The target is a putative gamma-glutamylcyclotransferase from a Poribacteria bacterium: MNLFVYGTLKDRGLIQSLLGRSLGDPSVATMPQCTTVISARGFPVIIPSENSSVEGVVWRGLTDQDFVILDKYEGCHVETPVYQRAKRKVIIDGKTEEVWVYLGTSMFIISIRKGSDERNIG

The starting binder is a nanobody (VHH) of 117 residues: DVQLVESGGGVVQPGGSLRLSCVASGYDFGLLPMGWYRQAPGKEREKVAHIDLGDRTTYADSAKGRFTISRDESKNTVYLQMNSLRPEDTAAYYCRARDFKVNTDYWGQGTLVTVSS

The site takes in target helix residues T8, L14, S17, L18, I69, K72, Y73 and E74, strand residues G42, F43 and Y83, and loop residues G20, R41, G75, V78 and V82. Numbering runs sequentially along each chain and follows no antibody scheme. All structures and binding outcomes here are computed rather than measured. Each step makes its substitutions in the best design so far, which we call the parent.

## Step 1: L53->V

What is the predicted binding outcome of L53->V? An improvement. In the binder's CDR2, L53 rests against target Y73, whereas the shorter valine meets target L18 and I69 as well. CDR3 adjusts too: binder F100 and K101 gain backbone hydrogen bonds to target T8 and Y73, respectively, and binder V102 reaches target F43, although K101 loses its salt bridge with target E74. A compact side chain probably lets the nanobody settle better against this hydrophobic patch. V53 is carried forward.

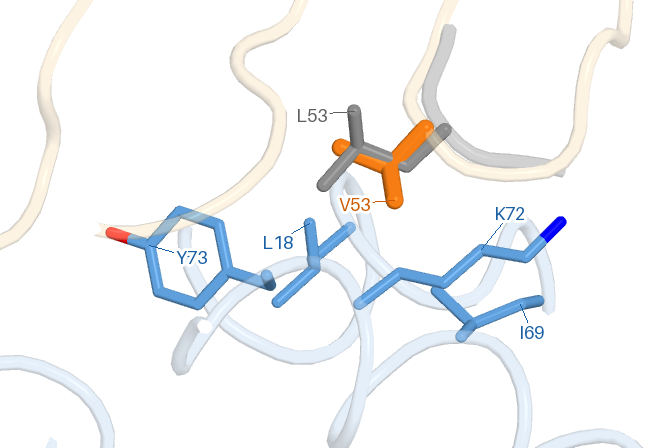
L53->V is shown with the old side chain in gray, the new one in orange, and target L18, I69, K72 and Y73 in blue. In every panel, a dashed line is a polar contact in that particular model; the discussion ignores those that don't recur across predictions.

## Step 2: L31->F/D99->N

Does L31->F/D99->N raise predicted binding? It doesn't; it lowers it sharply. In CDR1, phenylalanine keeps leucine's backbone hydrogen bond and packing with target K72 and adds contact with target H77. In CDR3, the neutral N99 gives up aspartate's salt bridge with target R41. Binder D28 and K101 regain salt bridges, but the backbone hydrogen bonds won in step 1 disappear. The larger ring, the missing charge or both could be responsible, and the parent stays.

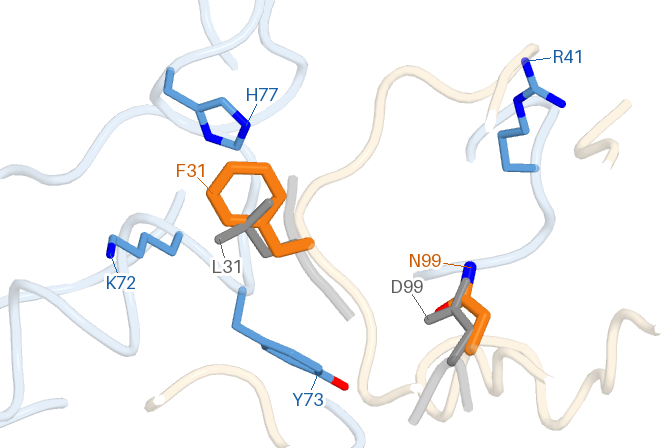
L31->F/D99->N is shown with target R41, K72, Y73 and H77.

## Step 3: V102->P

Briefly: V102->P and modelled binding? It impairs it severely. The parent's V102, in CDR3, lies against target G42 and F43. The proline variant cannot be placed reliably on the target, so we have no new contacts to read. Proline restricts the backbone and lacks an amide hydrogen, which may disturb the shape this loop needs. We keep valine.

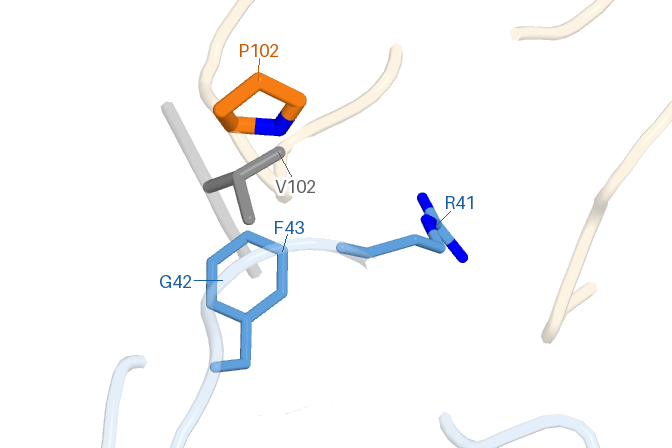
V102->P is shown with target R41, G42 and F43.

## Step 4: R56->N

What binding outcome is computed for R56->N? A reduction. From CDR2, arginine hydrogen-bonds to the backbone of target L18 and L19, while asparagine only grazes L19 and G20. It is probably too short to make the same bonds. Salt bridges return between binder D28 and target R41 and between binder K101 and target E74, yet they do not make up the loss. R56 stays.

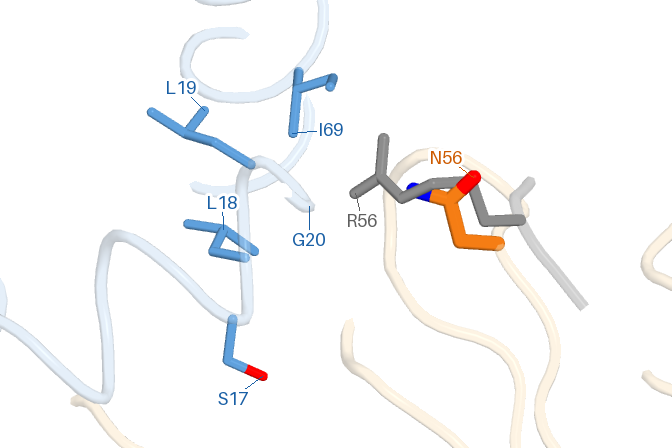
R56->N appears beside target S17, L18, L19, G20 and I69.

## Step 5: F100->Y

Does F100->Y raise predicted binding? It doesn't; the prediction is essentially flat. Either ring at this CDR3 position leans on target L14, although the tyrosine variant lacks the backbone hydrogen bond to target T8. The added hydroxyl finds no steady partner, which suggests that the shared ring does the useful work. The parent keeps F100.

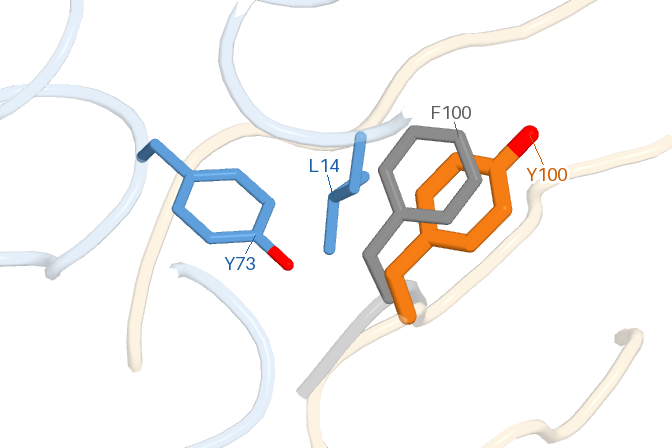
F100->Y is shown with target L14 and Y73.

## Step 6: F29->Y/D52->S

What does F29->Y/D52->S do to modelled binding? It improves it. In the parent's CDR1, F29 sits against target R41 and F43, and tyrosine keeps both while extending to V82. In CDR2, D52 only brushes target S17, and serine has no lasting contact with the target.

The gain may come from broader aromatic packing, from removing a charge with no clear target partner, or from both. Neither substitution is tested alone, so neither gets the credit. Both join V53 in the new parent.

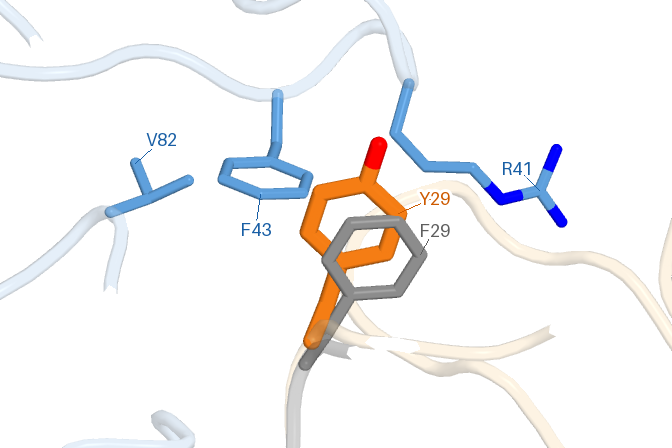
F29->Y is shown with target R41, F43 and V82.

## Step 7: K101->I/Y106->D

What is the expected binding outcome of K101->I/Y106->D? A large reduction. Both positions are in CDR3. In this parent, K101 lies along target F43, Y73 and E74, hydrogen-bonds with Y73 and forms a salt bridge with E74, while binder Y106 hydrogen-bonds to target R41. The variant yields no trustworthy arrangement of the complex. Isoleucine cannot supply lysine's charge and aspartate lacks tyrosine's reach, so either could contribute. Neither is kept.

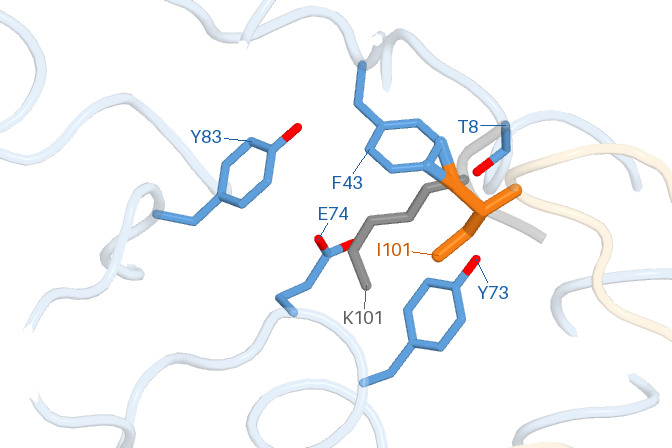
K101->I appears with target T8, F43, Y73, E74 and Y83.

## Step 8: K101->Y

Does K101->Y raise computed binding? It doesn't; it lowers it greatly. The binder's placement is again too uncertain to describe, but this time the change at 101 stands alone. Lysine offers a slender hydrocarbon stem to the rings of target F43 and Y73 and a positive tip to E74. A bulky, neutral tyrosine presumably cannot fill both roles. K101 remains.

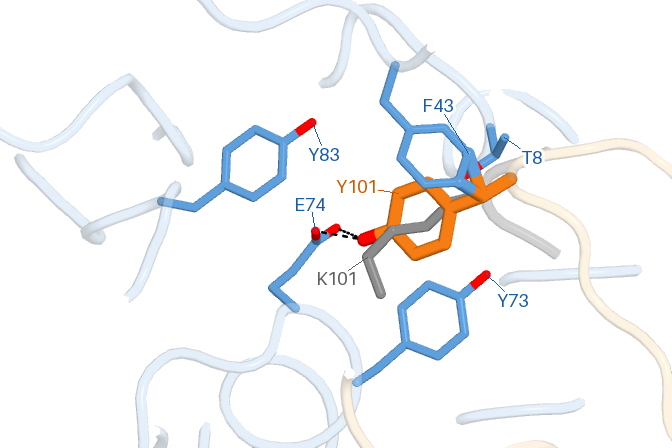
K101->Y appears with target T8, F43, Y73, E74 and Y83.

## Step 9: L31->Y

Briefly: L31->Y and predicted binding? It impairs it badly. Like phenylalanine in step 2, tyrosine preserves this CDR1 position's contacts with target K72 and reaches target H77. Binder D28 gains a salt bridge with target R41, but the binder's framework residue E73 stops packing against K72. An aromatic ring may be too bulky for the arrangement around that lysine, even though it touches more of the target. We keep leucine.

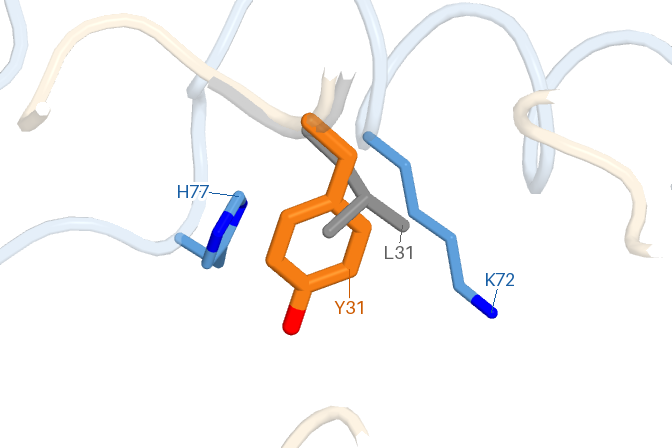
L31->Y is shown with target K72 and H77.

## Step 10: G30->Q

What is the modelled binding outcome of G30->Q? A steep reduction. Glycine in CDR1 skims target K72, Y73, G75 and V78. Glutamine makes hydrogen bonds to target R41 and the backbone of Y73, but its binder neighbor Y29 loses its packing with target R41, F43 and V82. Making room for a side chain probably displaces the loop, at a cost the new bonds cannot repay. G30 stays.

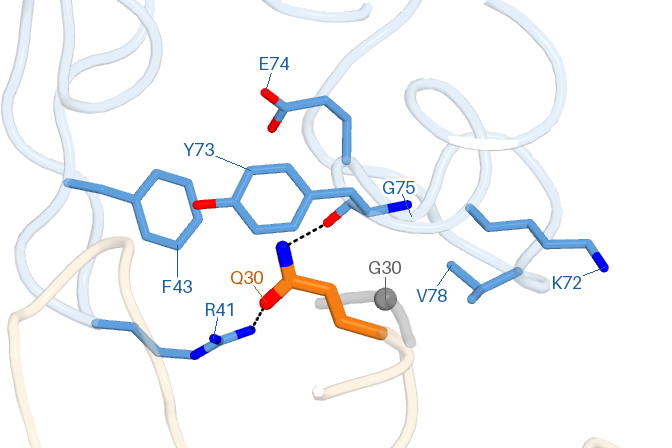
G30->Q is shown with target R41, F43, K72, Y73, E74, G75 and V78.

## Step 11: V53->I

Is V53->I expected to raise binding? It isn't; it is expected to lower it. Both residues contact target I69, K72 and Y73 from CDR2, so the contacts do not explain the difference. Valine has now outperformed both leucine and isoleucine, each one carbon larger, which suggests that space here is limited. The parent keeps V53.

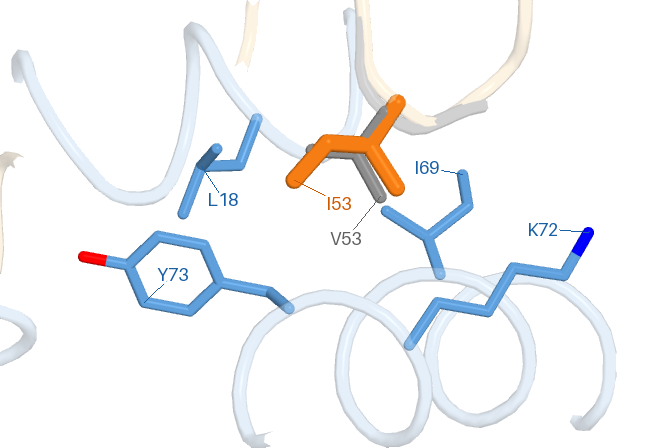
V53->I appears beside target L18, I69, K72 and Y73.

## Step 12: Y29->F/K101->S

What does Y29->F/K101->S do to computed binding? It impairs it severely. No dependable complex emerges, so we cannot tell whether the restored F29 in CDR1 keeps tyrosine's contacts with target R41, F43 and V82. In CDR3, serine has neither lysine's length for target F43 and Y73 nor its charge for E74. Steps 7 and 8 make the loss of lysine the likelier cause, although this pair does not isolate it. The parent is unchanged.

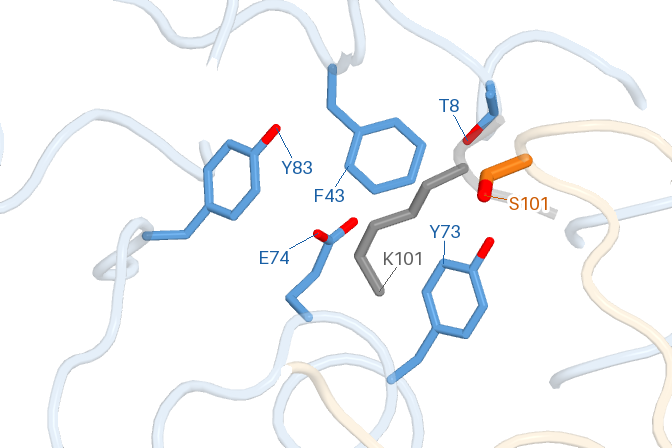
K101->S appears with target T8, F43, Y73, E74 and Y83.

## Step 13: D99->Q

What binding outcome is predicted for D99->Q? A reduction. The salt bridge from this CDR3 aspartate to target R41 gives way to a glancing contact with target Y73. Binder Y106 also loses its hydrogen bond to R41, and binder K101 its packing against target E74. The negative charge may hold R41 in place for the rest of the loop, a reading that also fits D99->N in step 2. D99 stays.

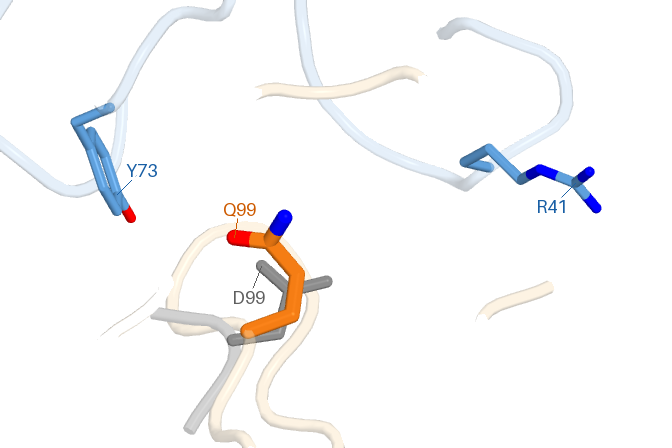
D99->Q is shown with target R41 and Y73.

## Step 14: D28->N

Does D28->N raise modelled binding? It doesn't; the result is about level. Aspartate and asparagine at this CDR1 position each make only faint contact with target V78. D28 pairs with target R41 in some other designs but not in this parent, which may be why its charge is dispensable. The substitution is not carried forward.

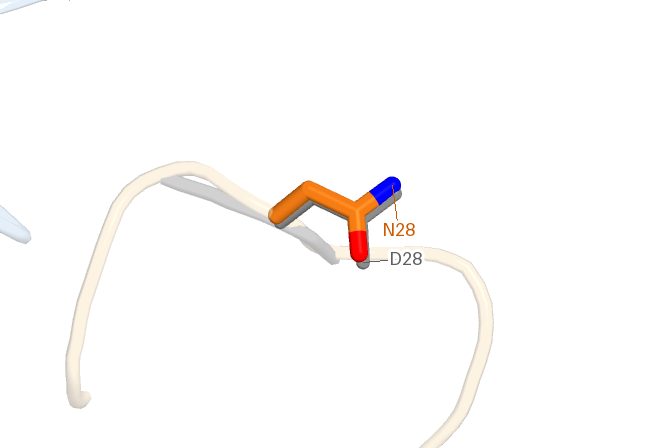
D28->N is shown with no target residue near enough to be drawn.

## Step 15: F100->W/Y106->E

Briefly: F100->W/Y106->E and predicted binding? It impairs it greatly. Within CDR3, tryptophan keeps the backbone hydrogen bond to target T8 and spreads from L14 onto S17 and L18. Glutamate loses tyrosine's hydrogen bond to target R41 and, despite its complementary charge, finds no stable partner. The larger ring may crowd the helix, or the lost bond may matter more; we cannot separate the two. Both substitutions are dropped.

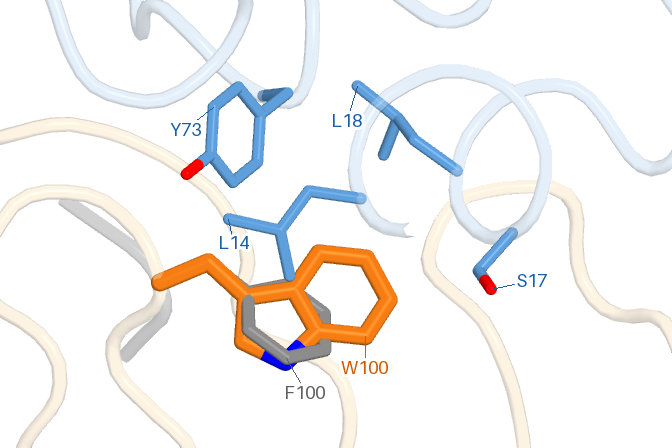
F100->W is shown with target L14, S17, L18 and Y73.

## Step 16: D28->S/Y106->R

What is the computed binding outcome of D28->S/Y106->R? A reduction. In CDR1, position 28 trades a light touch on target V78 for one on R41. In CDR3, arginine loses tyrosine's hydrogen bond to target R41, whose like charge may repel it. Since position 28 tolerates asparagine, suspicion falls on 106, but serine is never tested alone. The parent stands.

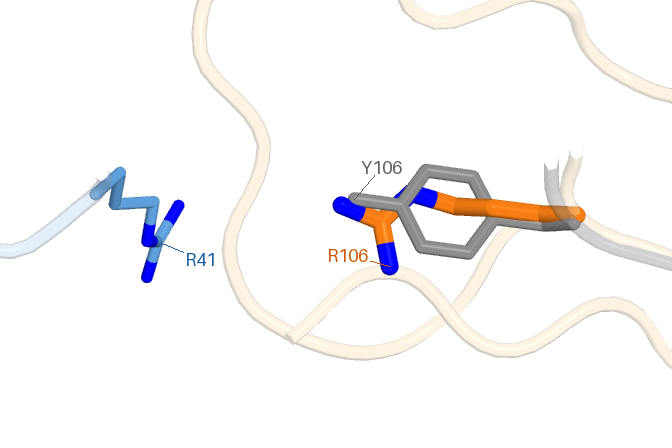
Y106->R is shown with target R41.

## The resulting design

The best design comes from step 6 and carries F29->Y/D52->S/L53->V: DVQLVESGGGVVQPGGSLRLSCVASGYDYGLLPMGWYRQAPGKEREKVAHISVGDRTTYADSAKGRFTISRDESKNTVYLQMNSLRPEDTAAYYCRARDFKVNTDYWGQGTLVTVSS

It is predicted to bind far better than the starting nanobody, with moderate confidence in the modelled interface.

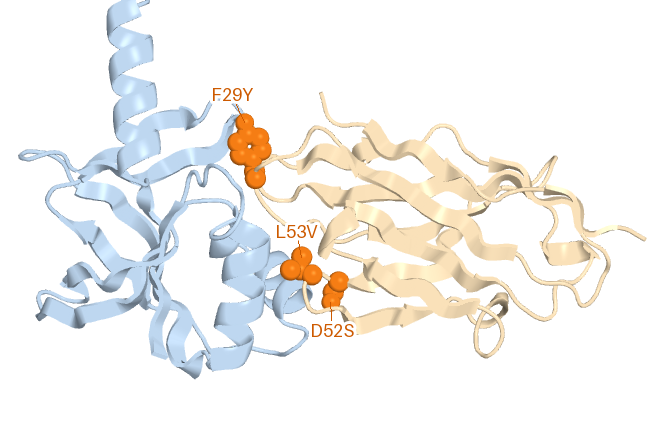
The whole final complex is shown with the target in pale blue, the binder in pale orange and the side chains from F29->Y/D52->S/L53->V as orange spheres.

## What does this target want?

The predictions favor a CDR3 with a long, positive side chain at 101, where lysine lies against target F43 and Y73 and pairs with E74. Around it, they favor an acidic D99 and a hydrogen-bonding Y106 facing target R41, phenylalanine or tyrosine at 100 against target L14, and valine at 102 over target G42 and F43.

In CDR1, the favored pattern is an aromatic Y29 against target R41, F43 and V82, glycine at 30, and leucine at 31, which holds target K72 together with binder E73. In CDR2, it is a small hydrophobic V53 against target I69, K72 and Y73, and a long hydrogen-bond donor, R56, reaching the target backbone around S17. Binder S52 is supported only in combination with Y29, while position 28 can do without its charge.

The predictions argue against replacing binder K101, neutralizing D99 or shortening R56, and against proline at 102, glutamine at 30, an aromatic ring at 31 or a larger aliphatic residue at 53. Charged residues at 106 and tryptophan at 100 also look unfavorable, though they appear only in paired substitutions. Several bulkier side chains gain contacts in designs that still fare worse, so the predictions seem to favor a close fit that preserves the neighboring interactions.